Tuning an antibody against a putative acyl carrier protein

A lysine projects from a helix of the target, a putative acyl carrier protein from Terriglobia, with hydrophobic side chains on one side and a proline-rich loop on the other. The binder is an antibody Fv that spans this surface. All structures here are computer models, and all binding outcomes are predictions drawn from them, with nothing measured.

The target sequence is: MNTVNQEHILTDVLNLLKDLSRDWEYSGEITPDTLIFADLGFESIDAVILASFVQKHYGRPFPFPQLLAEIGQRDTKDLRISELVGFIHQHLNGAAAAGAHS

The starting antibody is: VH: QVQLQQPGAELVMPGASVKLSCKASGYTYPYSFMHWVKQRPGEGLEWIGEIDPGYGIINDNQKFKGKATLTVDKSSSTAYMQLSSLTSEDSAVYYCARTDLTEDLSEGMRYWGQGTSVTVSS VL: DIQMTQSPSSLSASLGGKVTITCKASQDIYYYLAWYQHKPGKGPRLLIHYHSILQPGIPSRFSGSGSGRDYSFSISNLEPVDIATYYCLQGSVYDTFGAGTKLELK

Modelled complex:
């Protein structure tokens, strides 16, 4: 059973962010509505480090460069924690079925 | 300008342990991984594992669990790999290599040592 | 873990010619693929990362392409200095090398 629900993923993401904030000296509350760049104060390199930690935590690749490219096309170039959780959930649960549709 | 210095050779007895070193010099970058790669004579490259000195994260190939132990000494910019319970299967060249994380999300192993040749003799 | 199938295992080619090497992953690796050159007595050399991005200082006659599970690497206008063994690497978490391709001159 390798399906992971969004509540577990949120917990995992919050824990990874907590580890990063120790190194980046962040002490604010982090919620699903928190913005990664505007609220957490991430620079691009911090997002890369987070992406690396997510991939290592789940033990598999995710298309993070595509996600970052999509964010760069937005009017507000940012990402909510809930959006990151949804992205991870989609690629943990949907990747095996993607080749079945054309 | 980053250089990775490895000893050229180690001759060791079966059953013993050896600790291989990889000293980094040149510019310092905090967001990096040090990798270790094995190549037996006539064979291809095999990834052993990596260590992140900043966050203390170690990811290794399950095949080398119990065989290889990765550590780092940040004060001397030196990474180490200890190989234990040596057998003839461990006779190989061992490379260290470094990846620097950048805004591109993925960098390859851009910097490589010249390798340490380990010979396990009986 | 992700398996990489690299083909062919060896190649013979003429100076000035073109060769193509392929790697197939056991699952989608989302472009997380690099290509390395390895000559006897030296450490490997990174040529291409993220499937197609050429490293600084690497001649443009080296190229990479692909998506999903299927990736290709090509050398055009072959020179004597290109004689080496070439490896793909999927490099997201638990890095995996292909078995290698030995390039020789005819």
């Amino acid at each position: 059973m390798n399906t992971v629900n969004q509540e577990h993923i949120l917990t995992d993401v919050l824990n990874l962010l907590k580890d990063l904030s120790r190194d980046w000296e962040y002490s604010g509350e982090i919620t699903p509505d928190t913005l990664i760049f505007a609220d957490l104060g991430f620079e691009s390199i911090d997002a890369v480090i987070l992406a690396s930690f997510v991939q290592k935590h789940y033990g598999r690749p995710f298309p993070f460069p595509q996600l970052l490219a999509e964010i760069g096309q937005r009017d507000t170039k940012d990402l909510r924690i809930s959006e990151l959780v949804g992205f991870i959930h989609q690629h943990l649960n949907g990747a095996a079925a993607a080749g079945a549709h054309s | 300008q980053v250089q990775l210095q490895q000893p050229g050779a180690e001759l060791v007895m079966p059953g013993a342990s050896v600790k291989l070193s990889c000293k980094a010099s040149g510019y310092t970058y905090p967001y990096s991984f040090m990798h270790w790669v094995k190549q037996r004579p006539g064979e291809g490259l095999e990834w052993i594992g990596e260590i992140d000195p900043g966050y203390g994260i170690i990811n290794d190939n399950q095949k080398f669990k119990g065989k290889a132990t990765l550590t780092v000494d940040k004060s001397s910019s030196t990474a180490y790999m200890q190989l234990s319970s040596l057998t003839s299967e461990d006779s190989a060249v061992y490379y260290c290599a470094r990846t620097d994380l950048t805004e591109d999300l993925s960098e390859g192993m851009r910097y490589w040592g010249q390798g340490t040749s380990v010979t396990v003799s009986s | 873990d992700i398996q990489m199938t690299q083909s062919p295992s060896s190649l013979s080619a003429s100076l000035g010619g073109k060769v193509t090497i392929t790697c197939k992953a056991s699952q989608d690796i989302y472009y997380y693929l690099a290509w390395y050159q390895h000559k006897p007595g030296k450490g490997p050399r990174l040529l291409i990362h993220y499937h197609s991005i050429l490293q600084p200082g690497i001649p443009s006659r080296f190229s990479g392409s692909g998506s999903g599970r299927d990736y290709s690497f090509s050398i055009s206008n072959l020179e004597p200095v290109d004689i080496a063994t070439y490896y793909c690497l999927q490099g997201s978490v638990y890095d995996t090398f292909g078995a290698g391709t030995k390039l020789e001159l005819k």

Numbering runs sequentially along each chain. Antibody residues are labeled heavy or light, and all others belong to the target. The starting antibody serves as the current lead until a mutant surpasses it.

The first mutant is heavy L105I + light Y50F + light S92R. Heavy Leu105, in CDR-H3, rests against Val48, Pro65 and Leu68, while light Tyr50 meets Pro65 and light Ser92 meets Pro61. The antibody ends up binding far worse in the prediction. No reliable pose emerges, so the contacts offer no explanation, and no single substitution can be blamed.

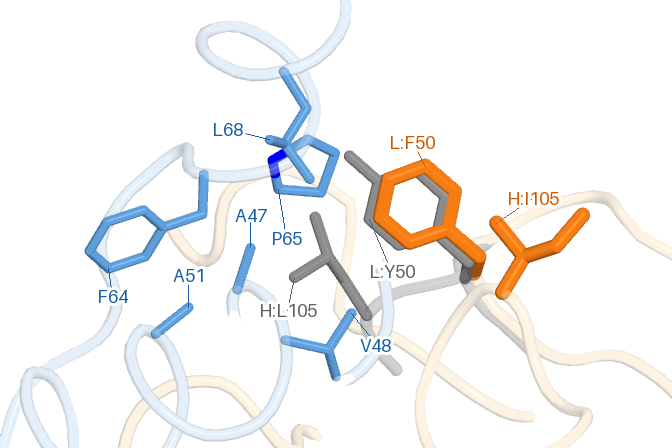
Heavy L105I + light Y50F, laid onto the earlier pose near Val48, Pro65 and Leu68, with old side chains gray, new ones orange and target residues blue. Each close-up shows one of several predicted models, with close polar atoms joined by dashes; the text follows the consensus of the predictions, so the two can differ.

Heavy E50K reverses the charge of a CDR-H2 glutamate that forms a salt bridge with Lys56. This mutant is predicted to be the weaker binder. The new lysine finds no steady partner, and packing on Lys56, Phe53 and Gln55 is lost elsewhere. Replacing an attraction with facing positive charges probably unsettles the neighborhood.

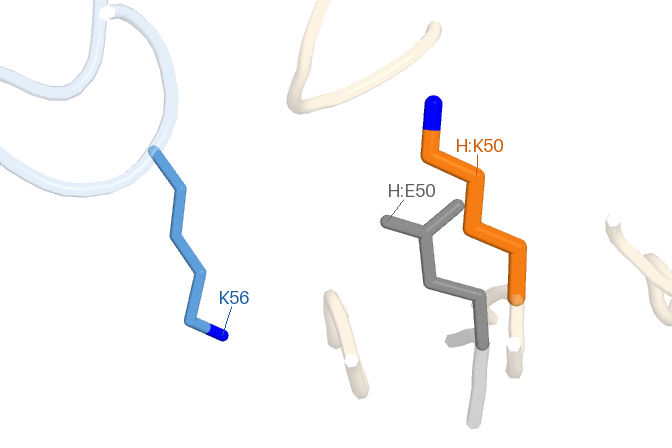
Heavy E50K shown with Lys56.

Heavy L105F puts an aromatic ring in place of the leucine that touches Val48, Pro65 and Leu68. The computed outcome is a gain, and this becomes the current lead. The phenylalanine keeps those partners and also reaches Ala51 and Phe64, suggesting that it fills a hydrophobic hollow more completely.

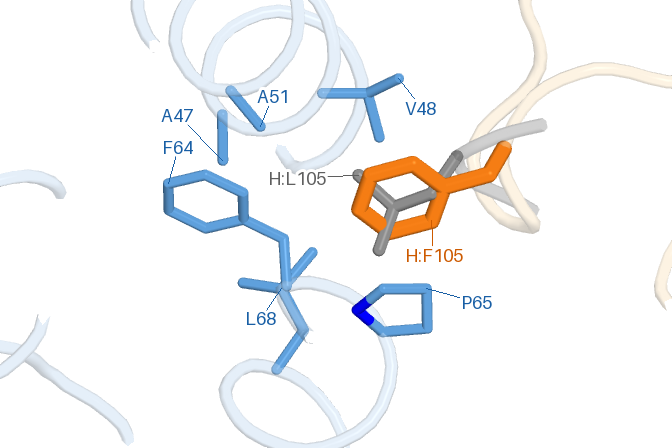
Heavy L105F among Val48, Ala51, Phe64, Pro65 and Leu68.

Next comes heavy T102I + heavy F105W + light Y30M. Heavy Thr102 grazes Ile45 and Val48, and heavy Phe105 occupies the hollow. Light Tyr30, in CDR-L1, hydrogen-bonds to Arg60 and lies along Pro61, Phe62 and Pro63. With these substitutions, predicted binding declines sharply. The isoleucine packs on Ile45, the methionine keeps the loop packing without the hydrogen bond, and the tryptophan retains only Pro65. Heavy-chain contacts also shift away from Ser44 toward Asp19, Arg22 and Phe53. Tryptophan may be too bulky for the hollow, though its effect is not isolated.

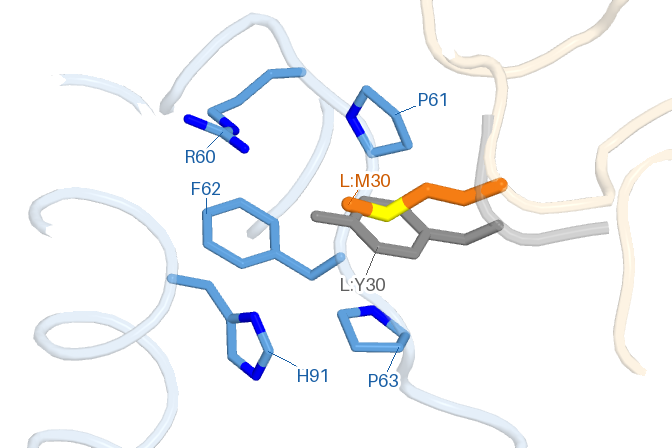
Light Y30M beside Arg60, Pro61, Phe62 and Pro63.

Heavy F105S exchanges the ring that contacts Val48, Ala51, Phe64, Pro65 and Leu68 for a small polar side chain. It leaves the modeled hold on the target much looser. Serine only brushes Val48 and Pro65, so the likely cost is a hydrophobic surface left uncovered.

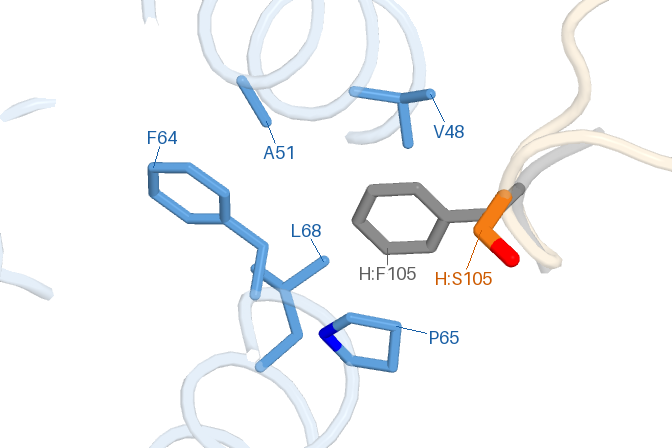
Heavy F105S with Val48, Ala51, Phe64, Pro65 and Leu68.

In heavy Y31L + light Y32Q + light S92V, the heavy tyrosine starts out against Ile45 and Ile49, and the serine against Pro61. Light Tyr32 packs on Gln55, Pro61 and Pro65 and hydrogen-bonds to Gln55 and the Phe62 backbone. Predicted engagement of the target wanes. The leucine keeps only Ile49, and the glutamine only the backbone bond. The valine meets Gln55 and bonds to Lys56 through its backbone, while light Val93 loses Lys56. Giving up broad aromatic surfaces plausibly outweighs the new contacts.

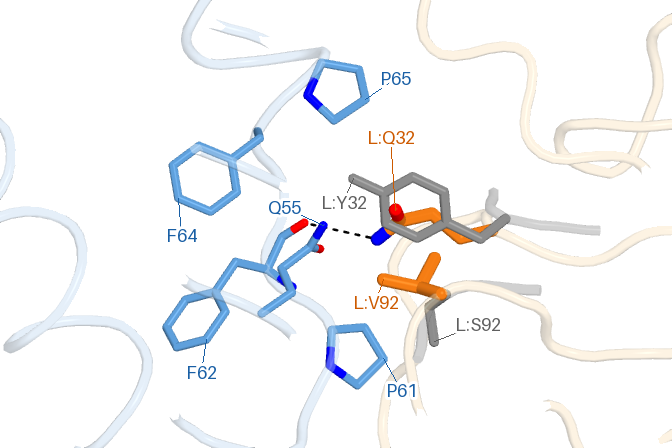
Light Y32Q + light S92V near Gln55, Pro61, Phe62 and Pro65.

Heavy F33D places an acid in CDR-H1, where a phenylalanine packs on Lys56. The antibody is expected to bind far worse. The model settles on no dependable pose, leaving the cause uncertain. An opposite charge near a lysine is no guarantee of benefit, and the ring may have shielded the lysine's hydrocarbon stem or supported the antibody's loops.

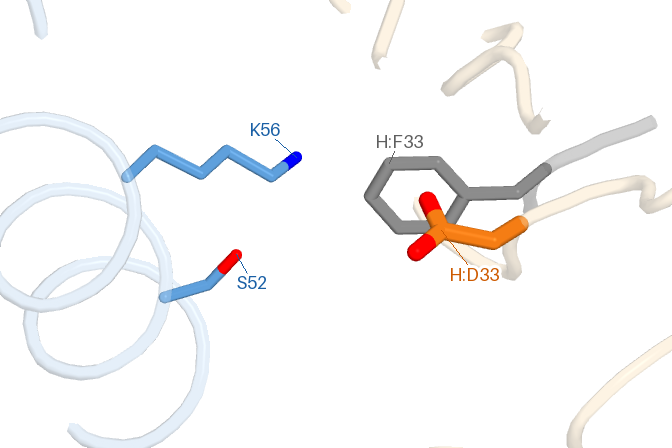
Heavy F33D with Ser52 and Lys56.

Heavy Y29I + heavy F105G + light Y30M changes a tyrosine that skims Ile45, the ring in the hollow, and the tyrosine along Arg60 to Pro63. This mutant is computed to be much the weaker binder. The isoleucine has no steady contact, glycine scarcely reaches Val48, and methionine again lacks the Arg60 bond. Heavy Tyr31 also loses Ile45, and light Ile2 loses Pro61. Given the serine result, the emptied hollow is the likeliest cause, although the others may contribute.

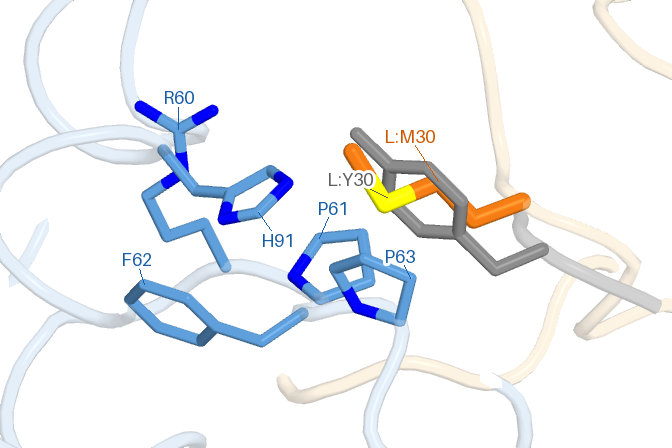
Light Y30M with the loop from Arg60 to Pro63, and His91.

Another mutant combines heavy Y55T + light Y30W + light S92V. Heavy Tyr55, in CDR-H2, hydrogen-bonds to Asp23 and packs on it, Ile49 and Phe53. Light Tyr30 lines the Arg60 loop, and light Ser92 touches Pro61. The predicted outcome is a wash. Threonine makes no lasting contact, tryptophan preserves the loop packing, and valine adds Gln55. Either heavy Tyr55 matters less than its contacts suggest, or the other substitutions compensate.

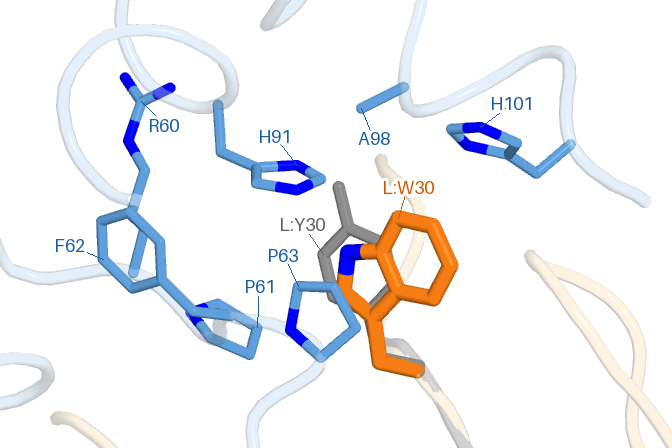
Light Y30W near Arg60, Pro61, Phe62, Pro63 and His91.

Light Y30W alone replaces the tyrosine that bonds to Arg60 and covers Pro61 through Pro63. Modeled binding holds about steady. The indole keeps the packing and adds His91 but gives up the hydrogen bond, so that bond appears dispensable when a large ring remains.

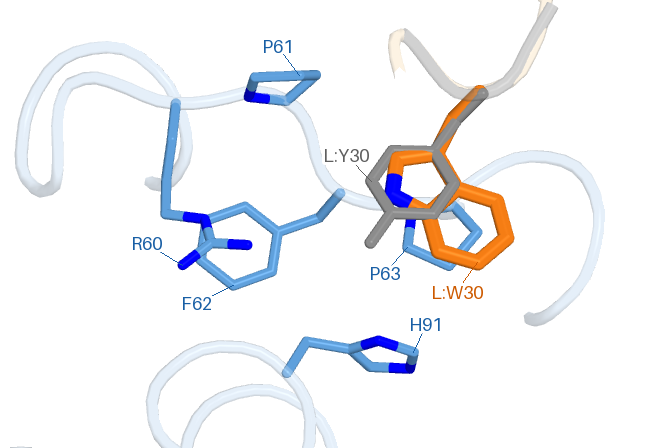
Light Y30W on its own, with Arg60 to Pro63 and His91.

Light Y30P swaps the same loop-covering tyrosine for proline. It leaves the predicted grip far looser. There is no trustworthy pose to inspect, but proline removes the aromatic face and constrains the backbone, which could distort CDR-L1.

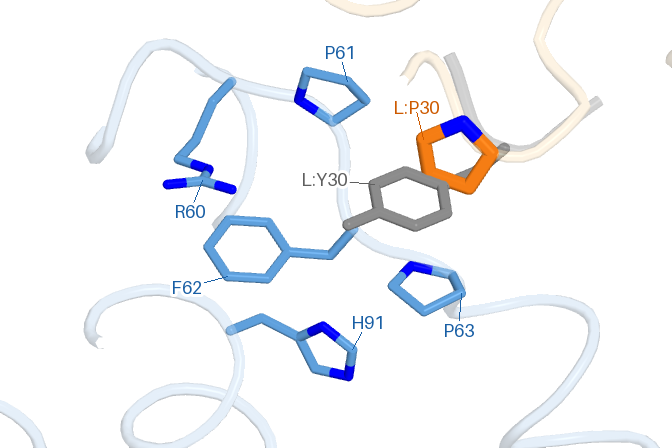
Light Y30P shown with Arg60, Pro61, Phe62 and Pro63.

Light S92G removes the CDR-L3 side chain that touches Pro61. Computed engagement persists essentially unchanged. Glycine makes only glancing contact with Gln55 and Pro61, and light Val93 slips off Lys56. The serine side chain seems to contribute little.

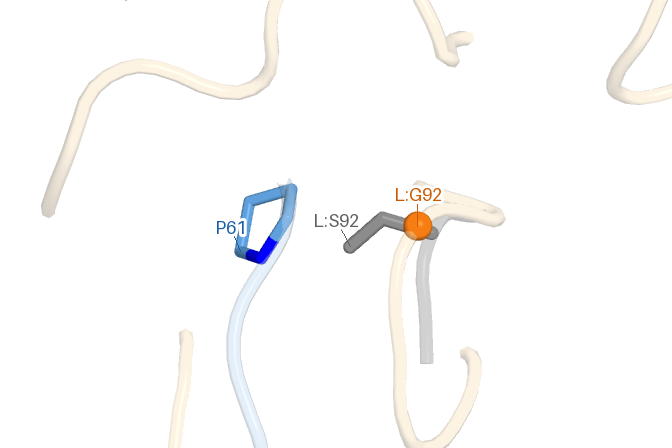
Light S92G next to Pro61.

Light V93A trims the adjacent valine, which sits against Gln55, Lys56, Gly59 and Arg60. The antibody ends up binding better in the model, and this becomes the current lead. Alanine keeps only Gly59 and Arg60, so the contacts do not explain the gain. Perhaps the branched valine crowds the end of the target helix.

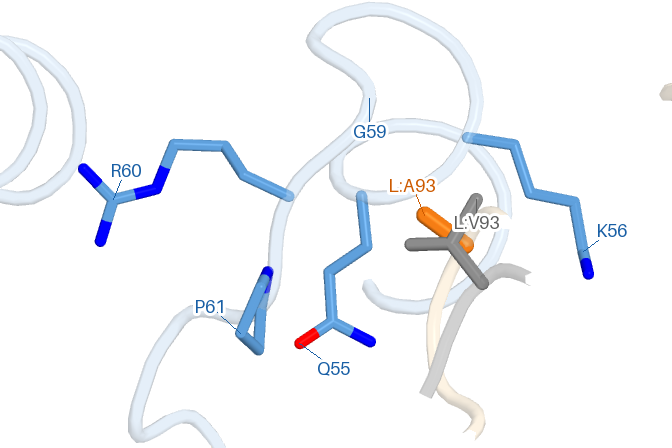
Light V93A among Gln55, Lys56, Gly59, Arg60 and Pro61.

In heavy D52F + light G91N + light S92G, the CDR-H2 aspartate only just reaches Phe53, the glycine has no steady partner, and the serine touches Pro61. This mutant is predicted to be the stronger binder and becomes the current lead. Heavy Phe52 packs on Phe53, light Gly92 hydrogen-bonds to Gln55 through its backbone, and light Asn91 makes no steady contact. Heavy Tyr55 gains Ile49, light Ile29 gains Pro61 and light Tyr94 gains Lys56, which heavy Phe33 releases. A ring should suit Phe53 better than a carboxylate does, and light S92G was neutral in an earlier background, but the credit belongs to the combination.

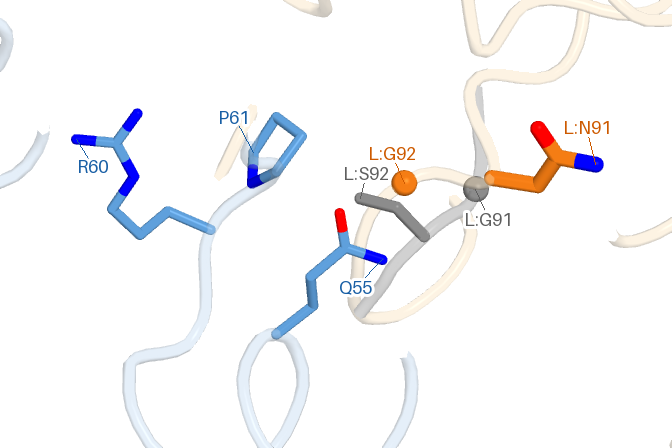
Light S92G + light G91N near Gln55, Arg60 and Pro61.

Heavy E103D + light Y31G + light Y94R alters a glutamate against Ser44, a tyrosine that grazes Gln66, and a tyrosine that packs on Lys56 and Gly59 while bonding to the Lys56 backbone. The modeled outcome is neither a clear gain nor a clear loss. Aspartate keeps Ser44, glycine has no steady contact, and arginine merely brushes Gly59. Light Tyr50 also loses a hydrogen bond to Gln66, and light Ala93 a contact with Gln55. Why these losses cost so little is unclear from the contacts.

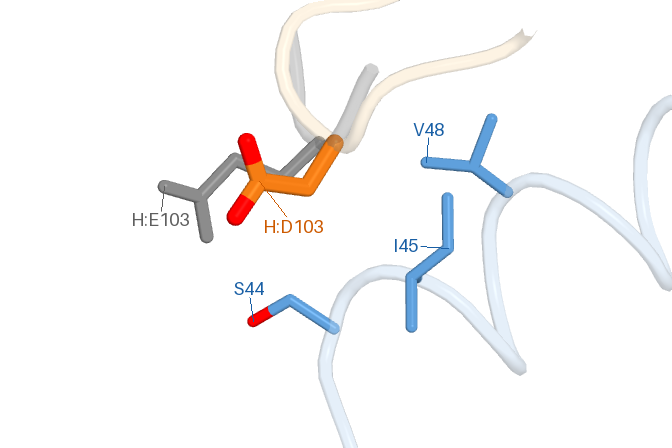
Heavy E103D beside Ser44, Ile45 and Val48.

The best design overall carries heavy D52F + heavy L105F + light G91N + light S92G + light V93A. Its modeled interface is confident, and it is predicted to bind far better than the starting antibody.

Its sequence is: VH: QVQLQQPGAELVMPGASVKLSCKASGYTYPYSFMHWVKQRPGEGLEWIGEIFPGYGIINDNQKFKGKATLTVDKSSSTAYMQLSSLTSEDSAVYYCARTDLTEDFSEGMRYWGQGTSVTVSS VL: DIQMTQSPSSLSASLGGKVTITCKASQDIYYYLAWYQHKPGKGPRLLIHYHSILQPGIPSRFSGSGSGRDYSFSISNLEPVDIATYYCLQNGAYDTFGAGTKLELK

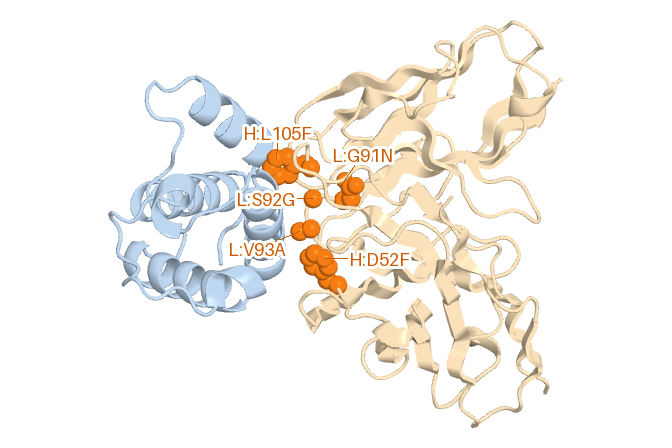
The final complex, with the target pale blue, the antibody pale orange and the side chains that differ from the start as orange spheres.

For this target, the predictions favor phenylalanine at heavy 105, filling the hollow around Val48, Phe64, Pro65 and Leu68, and glutamate at heavy 50 to pair with Lys56. They favor a large ring at light 30, either tyrosine or tryptophan, along Pro61 to Pro63, and the small alanine at light 93. With support only from combined substitutions, they also favor phenylalanine at heavy 52 against Phe53, tyrosine at heavy 31 over Ile45 and Ile49, and tyrosine at light 32 beside Gln55. Light 92 tolerates glycine. They argue against a positive charge at heavy 50, aspartate at heavy 33, proline at light 30, and a tiny side chain, or possibly one as bulky as tryptophan, at heavy 105.